# Mutating an antibody Fv against a bacterial TIGR02450 family Trp-rich protein

Target: MTKRRQLPSKAFTINAPWTALVPVSGWRHYRISATIPASRSDTKLPMIEMMAVCDRAVRFWLSKQELVADLNWVTGWRD

Starting Fv, with heavy (HC) and light (LC) chains each numbered sequentially: VH: EVQLVESGGGLVQPGGSLRLSCAASGFTSSLYYMHWVRQAPGKGLEWVASILPAIDETSYADSVKGRFTISADTSKNTAYLQMNSLRAEDTAVYYCAREEQSLYNYDNGRTKTIYWGQGTLVTVSS VL: DIQMTQSPSSLSASVGDRVTITCRASQSSSGSVAWYQQKPGKAPKLLIYSTSNLASGVPSRFSGSRSGTDFTLTISSLQPEDFATYYCQQRSVYDDIWTFGQGTKVEIK

The two are predicted to dock like this:
């Protein structure tokens, strides 16, 4: 069961740093490369694009709610 | 069935202008990039410009900066390339491409799909 | 800026041969590459993304790998329909610029 986290609003802005504790697509360090408000999203949710710091071709979309709920993702560059 | 159709190519004199269109049909996602990629006769592929239509975020190749403008009208599912101050070296087949990435919750975002139109020829000649 | 040096520029091979095409990224690039196939008069077709992932519908005889800054497309057993030009492509580490290799033309003997 995923615990809902309280995170500062700056964690969801463009270029905000995030770390995958278990690597995703071979990378751990990511930054937000795009955000789409719910009003412009076909999912009707606020959407975030994560992009690997060292490989800009590695990028994918998830909702803000999914990011907050997934404990594999933590703010900042972590070891 | 999904489809991309380019239009607007033709013969133009150096210094002239031309507007290309890329009409998309059958797509359901708002989470995509549009790209223009060109290929001069007998030459390789060259990226020209990209846009994220949902927020109008653009990027350009150095060879076209200041002369070309990529745009999109999401209500018409159409991307555009406005080409100004055309030069002979801009002669090419221009392809539009649509890049979609799977959502993270589906397969960790691993699946990438790129759709291509069949191209439109631009000839810049005196 | 990132440069993608592709080799060879062309090759001739027989049906059934193992074919290898190499793309070398400059040291400033550490990212993954995509591979495209283009037949005469047709749009490019994505074969491989993220260095080693096959695109949907691509035969398993195609594979991709990397060693350092060298990226390789391999066709394990060349078929007549594999006559085409192949391009590698990478995004810049610093911006969203796409860079294509110069292409490799594969001719069937």
């Amino acid at each position: 069961m995923t615990k809902r986290r309280q995170l500062p609003s700056k964690a969801f802005t463009i270029n905000a740093p995030w770390t995958a504790l278990v690597p995703v697509s071979g990378w751990r360090h990511y930054r937000i490369s795009a955000t789409i408000p719910a009003s412009r999203s076909d999912t009707k949710l606020p959407m975030i694009e994560m992009m690997a710091v060292c490989d800009r071709a590695v990028r994918f979309w998830l909702s803000k709610q999914e990011l907050v709920a997934d404990l594999n993702w933590v703010t900042g560059w972590r070891d | 069935e999904v489809q991309l159709v380019e239009s607007g190519g033709g013969l133009v004199q150096p210094g002239g202008s031309l507007r290309l269109s890329c009409a998309a049909s059958g797509f359901t996602s708002s989470l995509y990039y549009m790209h223009w990629v060109r290929q001069a006769p007998g030459k390789g592929l060259e990226w020209v410009a990209s846009i994220l239509p949902a927020i109008d975020e653009t990027s350009y190749a150095d060879s076209v900066k200041g002369r070309f403008t990529i745009s999109a009208d999401t209500s018409k599912n159409t991307a555009y390339l406005q080409m100004n101050s055309l030069r002979a070296e801009d002669t090419a087949v221009y392809y539009c491409a649509r890049e979609e990435q799977s959502l993270y919750n589906y397969d960790n975002g691993r699946t990438k799909t790129i759709y291509w139109g069949q191209g439109t020829l631009v000839t810049v000649s005196s | 800026d990132i440069q993608m040096t592709q080799s060879p520029s062309s090759l001739s091979a027989s049906v059934g041969d193992r074919v290898t095409i190499t793309c070398r990224a400059s040291q400033s690039s550490s990212g993954s590459v995509a591979w495209y196939q283009q037949k005469p008069g047709k749009a490019p077709k994505l074969l491989i993304y993220s260095t080693s992932n096959l695109a949907s519908g691509v035969p398993s005889r195609f594979s991709g790998s990397r060693s350092g800054t060298d990226f390789t497309l391999t066709i394990s057993s060349l078929q007549p329909e594999d006559f085409a030009t192949y391009y590698c492509q990478q995004r810049s580490v610093y911006d969203d610029i796409w860079t294509f290799g110069q292409g490799t033309k594969v001719e069937i003997k």

All structures and binding outcomes here are computed rather than measured.

## Variant 1

HC Lys112 grazes target Ala57, while LC Arg91 packs against target Arg56 and hydrogen-bonds to its backbone. How would you describe the impact of HC Lys112Phe and LC Arg91Tyr on binding?

Strongly negative, the prediction says. No reliable pose emerges, so contacts cannot show which mutation is responsible.

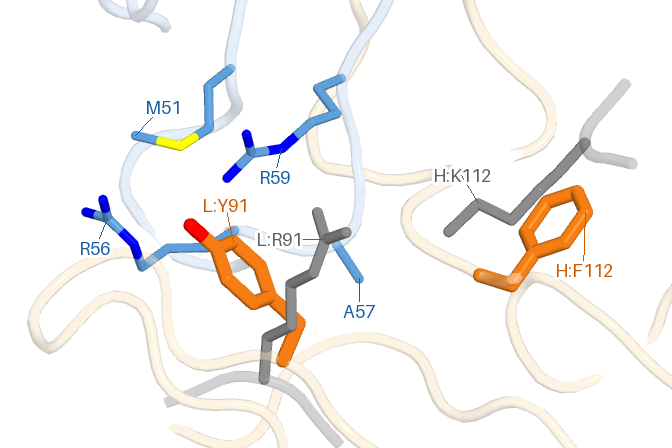
LC Arg91Tyr and HC Lys112Phe overlaid on the earlier pose near target Arg56 and Ala57, with old side chains gray, new ones orange and target residues blue. These views use one predicted model apiece and draw its polar contacts as dashes; the description keeps to bonds found in a majority of the models.

## Variant 2

HC Ser30 hydrogen-bonds to target Asp42, and LC Asp96 forms salt bridges with target Arg56 and Arg59. Is binding lost with HC Ser30Arg and LC Asp96Thr?

Yes, predicted binding declines sharply. The pose is uncertain, but removing the charge that pairs with both arginines is plausibly costly.

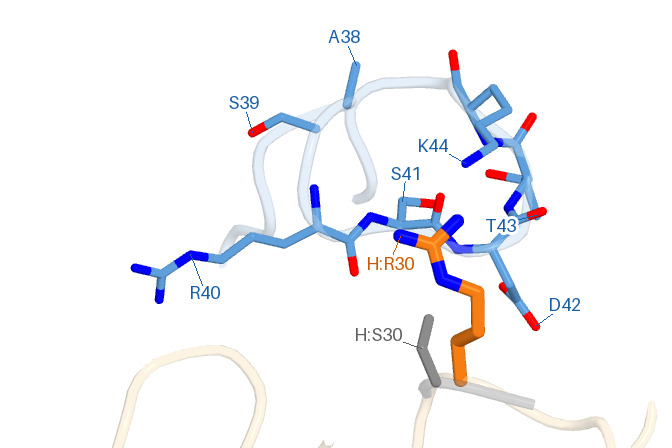
HC Ser30Arg overlaid on the earlier pose near target Asp42.

## Variant 3

HC Glu57 brushes target Ser33, and the LC Asp95 backbone hydrogen-bonds to target Arg56. How do HC Glu57Asp and LC Asp95Gly alter the interaction?

The modelled interaction is greatly diminished. HC Asp57 makes no lasting contact, and both LC Gly95 and LC Arg91 lack their positions' former hydrogen bonds to target Arg56. Glycine may loosen this loop.

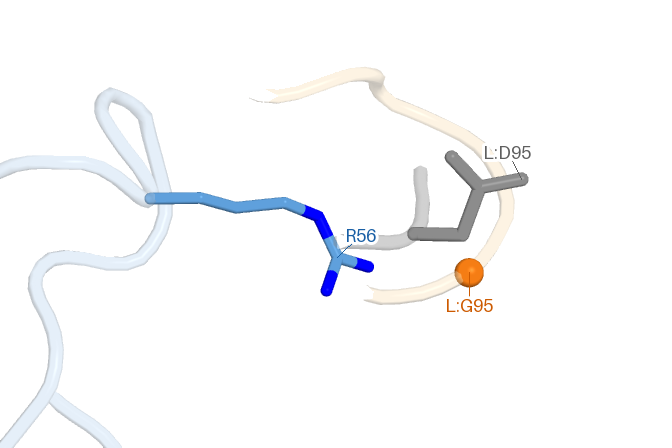
LC Asp95Gly beside target Arg56.

## Variant 4

HC Ala54 rests against target Ile36, its backbone hydrogen-bonding to target Arg40; LC Ser32 hydrogen-bonds to target Asp55. Is the variant with HC Ala54Tyr and LC Ser32Tyr worse than the best design so far?

Yes, it is predicted to be far worse. It has no dependable pose; perhaps the rings crowd sites that held small residues.

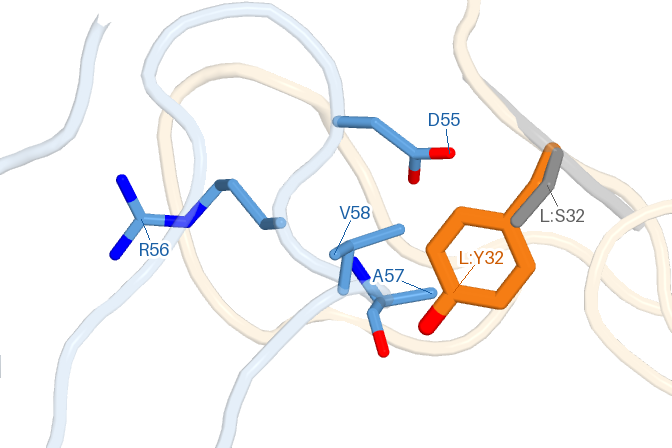
LC Ser32Tyr overlaid on the earlier pose near target Asp55.

## Variant 5

The backbones of HC Ala54 and LC Asp95 hydrogen-bond to target Arg40 and Arg56, respectively. What impact do HC Ala54Ile and LC Asp95Gly have?

A heavily negative one is predicted. The binder cannot be placed reliably, though the glycine shared with variant 3 is a suspect.

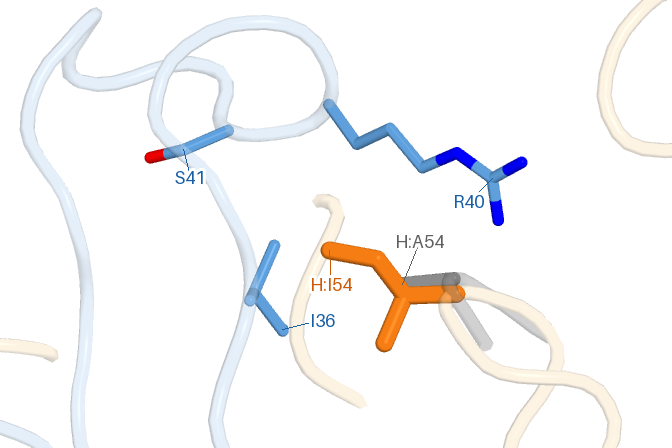
HC Ala54Ile overlaid on the earlier pose near target Ile36 and Arg40.

## Variant 6

HC Leu31 lies against target Met47 and Trp61, while LC Ser32 hydrogen-bonds to target Asp55. Is binding lost with HC Leu31Gln and LC Ser32Ala?

Yes, computed binding falls steeply, leaving no trustworthy pose. Glutamine may suit the hydrophobic patch poorly, and alanine lacks serine's hydroxyl.

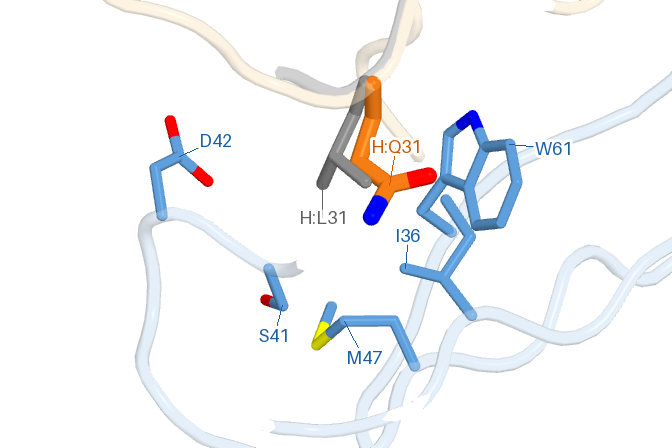
HC Leu31Gln overlaid on the earlier pose near target Met47 and Trp61.

## Variant 7

HC Ala54 contacts target Ile36 and Arg40; LC Ser30 skims target Trp27 and Cys54. How do HC Ala54Ile and LC Ser30Tyr alter the interaction?

It is predicted to weaken. HC Ile54 still meets target Ile36 but loses the bond to target Arg40, and LC Tyr30 only grazes target Cys54. HC Leu31 also leaves target Met47, suggesting that added bulk displaces neighbours.

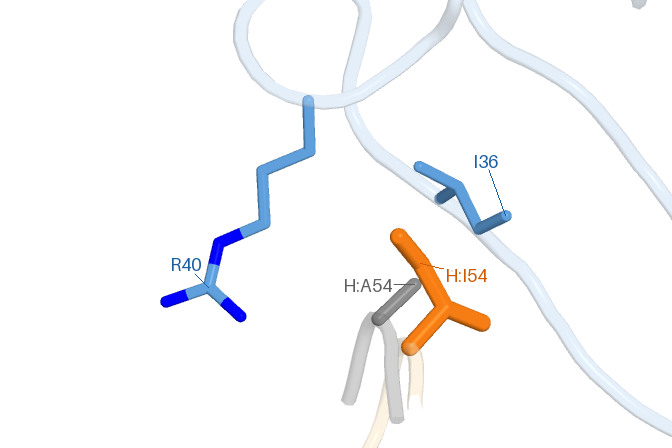
HC Ala54Ile beside target Ile36 and Arg40.

## Variant 8

HC Ser102 brushes target Phe60 and Trp61. LC Arg91 contacts target Arg56 but sits near the likewise positive target Arg59. Do HC Ser102Pro and LC Arg91Tyr make a worse binder?

No, predicted binding is better, and both mutations carry forward. HC Pro102 forms a backbone-to-backbone hydrogen bond with target Trp61, and LC Tyr91 lies against target Arg56 and Ala57. Proline may stiffen the loop while tyrosine relieves repulsion. This also shifts suspicion in variant 1 toward HC Lys112Phe.

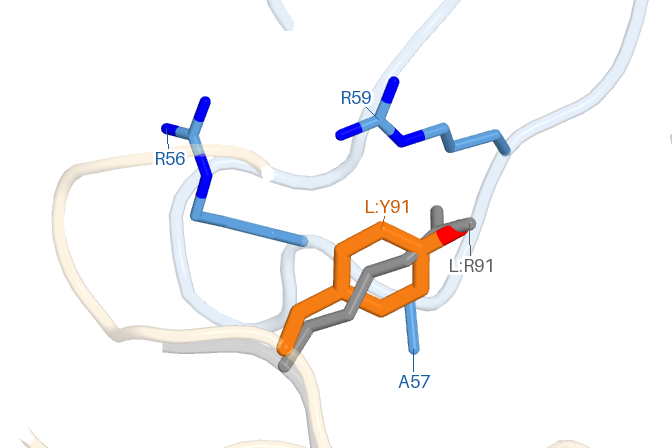
LC Arg91Tyr beside target Arg56, Ala57 and Arg59.

## Variant 9

HC Leu31 covers target Met47 and Trp61, and the LC Asp95 backbone bonds to target Arg56. How would you describe the impact of HC Leu31Asp and LC Asp95Glu?

Very negative, by prediction. No convincing pose is found; a charge against that hydrophobic patch is a likely burden.

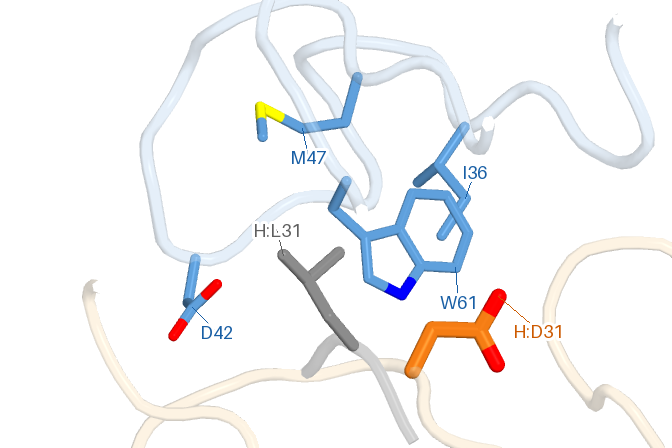
HC Leu31Asp overlaid on the earlier pose near target Met47 and Trp61.

## Variant 10

HC Ile55 lightly touches target Thr35, Ile36, Pro37 and Arg40; LC Tyr94 grazes target Arg56. Is binding lost with HC Ile55Glu and LC Tyr94Glu?

Yes, expected binding drops sharply. HC Glu55 packs against target Thr35, LC Glu94 only skims target Arg56, and HC Gln101 leaves target Trp61. Neither glutamate gains a salt bridge, but the contacts hardly explain so large a loss.

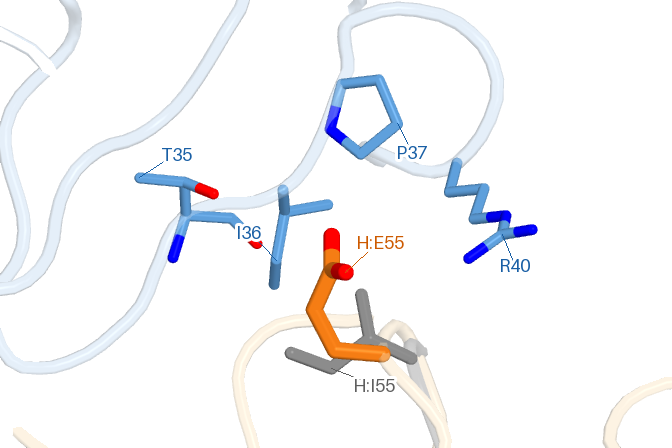
HC Ile55Glu beside target Thr35, Ile36, Pro37 and Arg40.

## Variant 11

HC Gln101 lies against target Arg59 and Trp61, while HC Tyr106 has no stable target contact. How do HC Gln101Phe and HC Tyr106Arg alter the interaction?

The modelled interaction is enhanced, and both are kept. HC Phe101 packs against target Arg59, and HC Tyr33 regains a hydrogen bond to that arginine, lost in variant 8. An aromatic ring may suit arginine's flat, charged group, although HC Arg106 could contribute without steady contact.

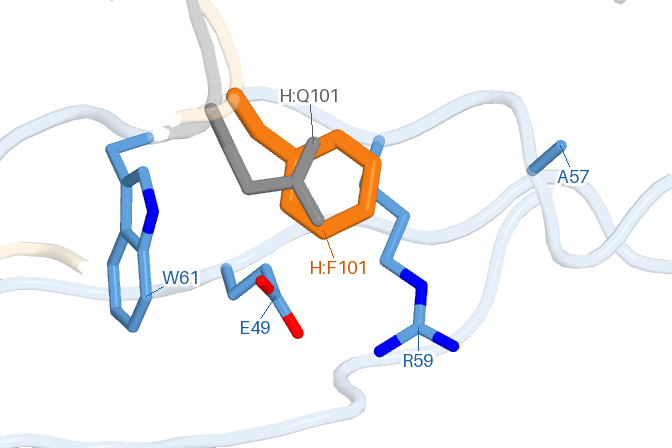
HC Gln101Phe beside target Arg59 and Trp61.

## Variant 12

HC Phe101 meets target Arg59, and the LC Asp95 backbone bonds to target Arg56. Is the variant with HC Phe101Gln and LC Asp95Gly worse than the best design so far?

Yes, it is computed to be worse. HC Gln101 again contacts target Arg59 and Trp61, while LC Gly95 loses the hydrogen bond. The missing ring, a looser loop or both could be responsible.

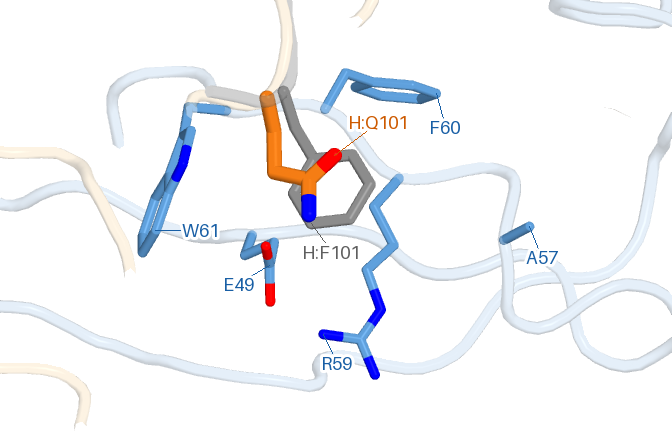
HC Phe101Gln beside target Arg59 and Trp61.

## Variant 13

HC Ser30 and LC Ser32 hydrogen-bond to target Asp42 and Asp55, respectively. What impact do HC Ser30Tyr and LC Ser32Val have?

A negligible one is predicted, and neither is kept. HC Tyr30 hydrogen-bonds to target Ser41 and rests on target Asp42, while LC Val32 meets target Asp55. Contacts gained elsewhere may offset the lost bonds: HC Asp56 pairs with target Arg40, and LC Ser50 bonds to target Asp55.

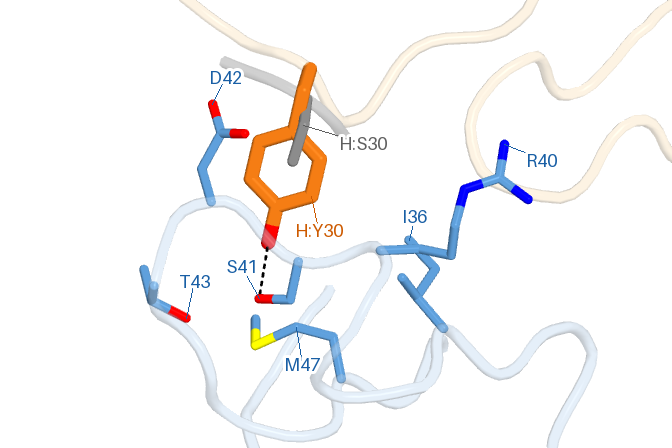
HC Ser30Tyr beside target Ser41 and Asp42.

## Variant 14

HC Pro102 and HC Tyr104 both make backbone bonds with target Trp61. The tyrosine also nestles among target Val24, Phe60, Leu62 and Trp73, hydrogen-bonding to target Asp70 and Trp73. Is binding lost with HC Pro102Val and HC Tyr104Arg?

Yes, predicted binding declines greatly. The backbone bonds survive and HC Val102 packs against target Phe60, but HC Arg104 loses target Leu62, Asp70 and Trp73. Arginine probably fits this largely hydrophobic pocket poorly.

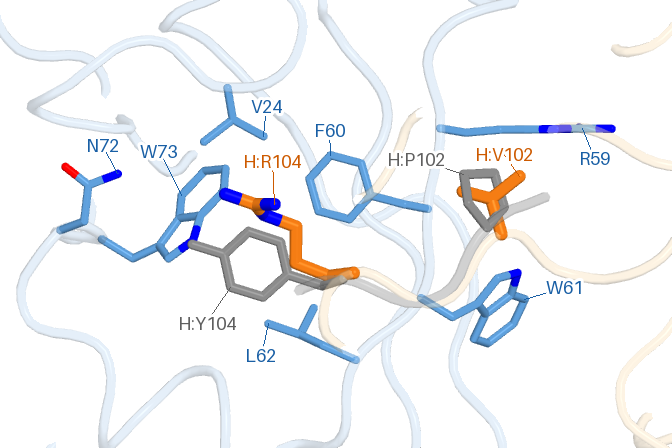
HC Tyr104Arg and HC Pro102Val beside target Val24, Phe60, Trp61 and Trp73.

## Variant 15

HC Leu31 rests on target Met47 and Trp61; HC Arg110 brushes target Val24 and Ser25. How do HC Leu31Asn and HC Arg110His alter the interaction?

The computed interaction is much diminished. Neither new residue holds a contact, the pose shifts, and HC Tyr33 loses its bond to target Arg59. The leucine may help position the heavy chain.

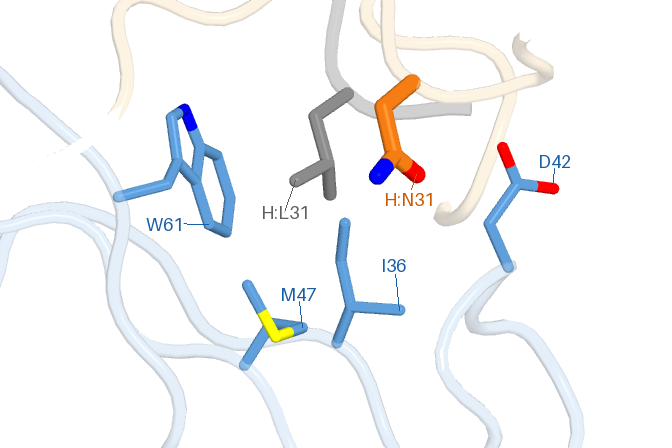
HC Leu31Asn with target Met47 and Trp61.

## Variant 16

HC Ser30 bonds to target Asp42, beside HC Leu31 on target Met47 and Trp61. Do HC Ser30Leu and HC Leu31Glu make a worse binder?

Yes, a far worse one is predicted. The binder adopts a different pose, with HC Leu30 unengaged and HC Glu31 forming a salt bridge with target Arg31 and touching target Trp77. Losing the hydrophobic anchor probably outweighs these gains.

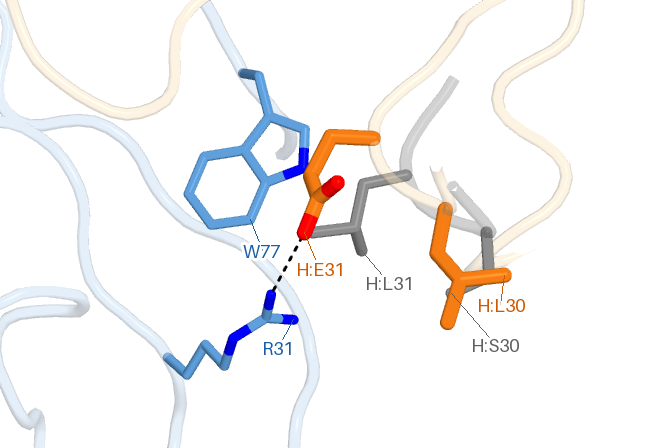
HC Leu31Glu and HC Ser30Leu with target Arg31 and Trp77, the earlier binder overlaid on the variant's pose.

## What this target wants

The best design is variant 11, combining HC Gln101Phe, HC Ser102Pro, HC Tyr106Arg and LC Arg91Tyr. It is predicted to bind far better than the start, with a confidently modelled interface.

Final sequence: VH: EVQLVESGGGLVQPGGSLRLSCAASGFTSSLYYMHWVRQAPGKGLEWVASILPAIDETSYADSVKGRFTISADTSKNTAYLQMNSLRAEDTAVYYCAREEFPLYNRDNGRTKTIYWGQGTLVTVSS VL: DIQMTQSPSSLSASVGDRVTITCRASQSSSGSVAWYQQKPGKAPKLLIYSTSNLASGVPSRFSGSRSGTDFTLTISSLQPEDFATYYCQQYSVYDDIWTFGQGTKVEIK

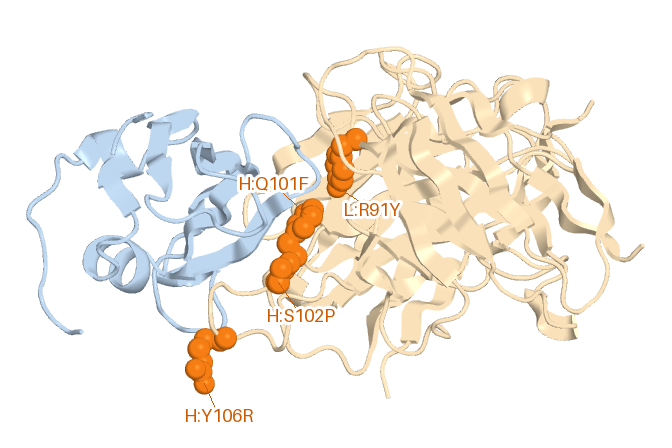
The final complex, with target pale blue, binder pale orange and mutated side chains as orange spheres.

The predictions favor hydrophobic side chains around target Trp61, supplied by HC Leu31, HC Leu52 and HC Leu103. Alongside them, HC Pro102 pairs with the target backbone, and HC Tyr104 offers its pocket both a ring and a hydroxyl.

Around target Arg56 and Arg59, they favor aromatics (HC Tyr33, HC Phe101, LC Tyr91) together with LC Asp95 and LC Asp96. Small HC Ala54 appears to suit target Ile36, whereas the hydrogen-bonding HC Ser30 and LC Ser32 tolerate some replacements.

They disfavor polar or acidic residues at HC 31, bulk at HC 54, arginine at HC 104 and glycine at LC 95. Because every mutation comes paired with another, these single-position preferences remain inferences.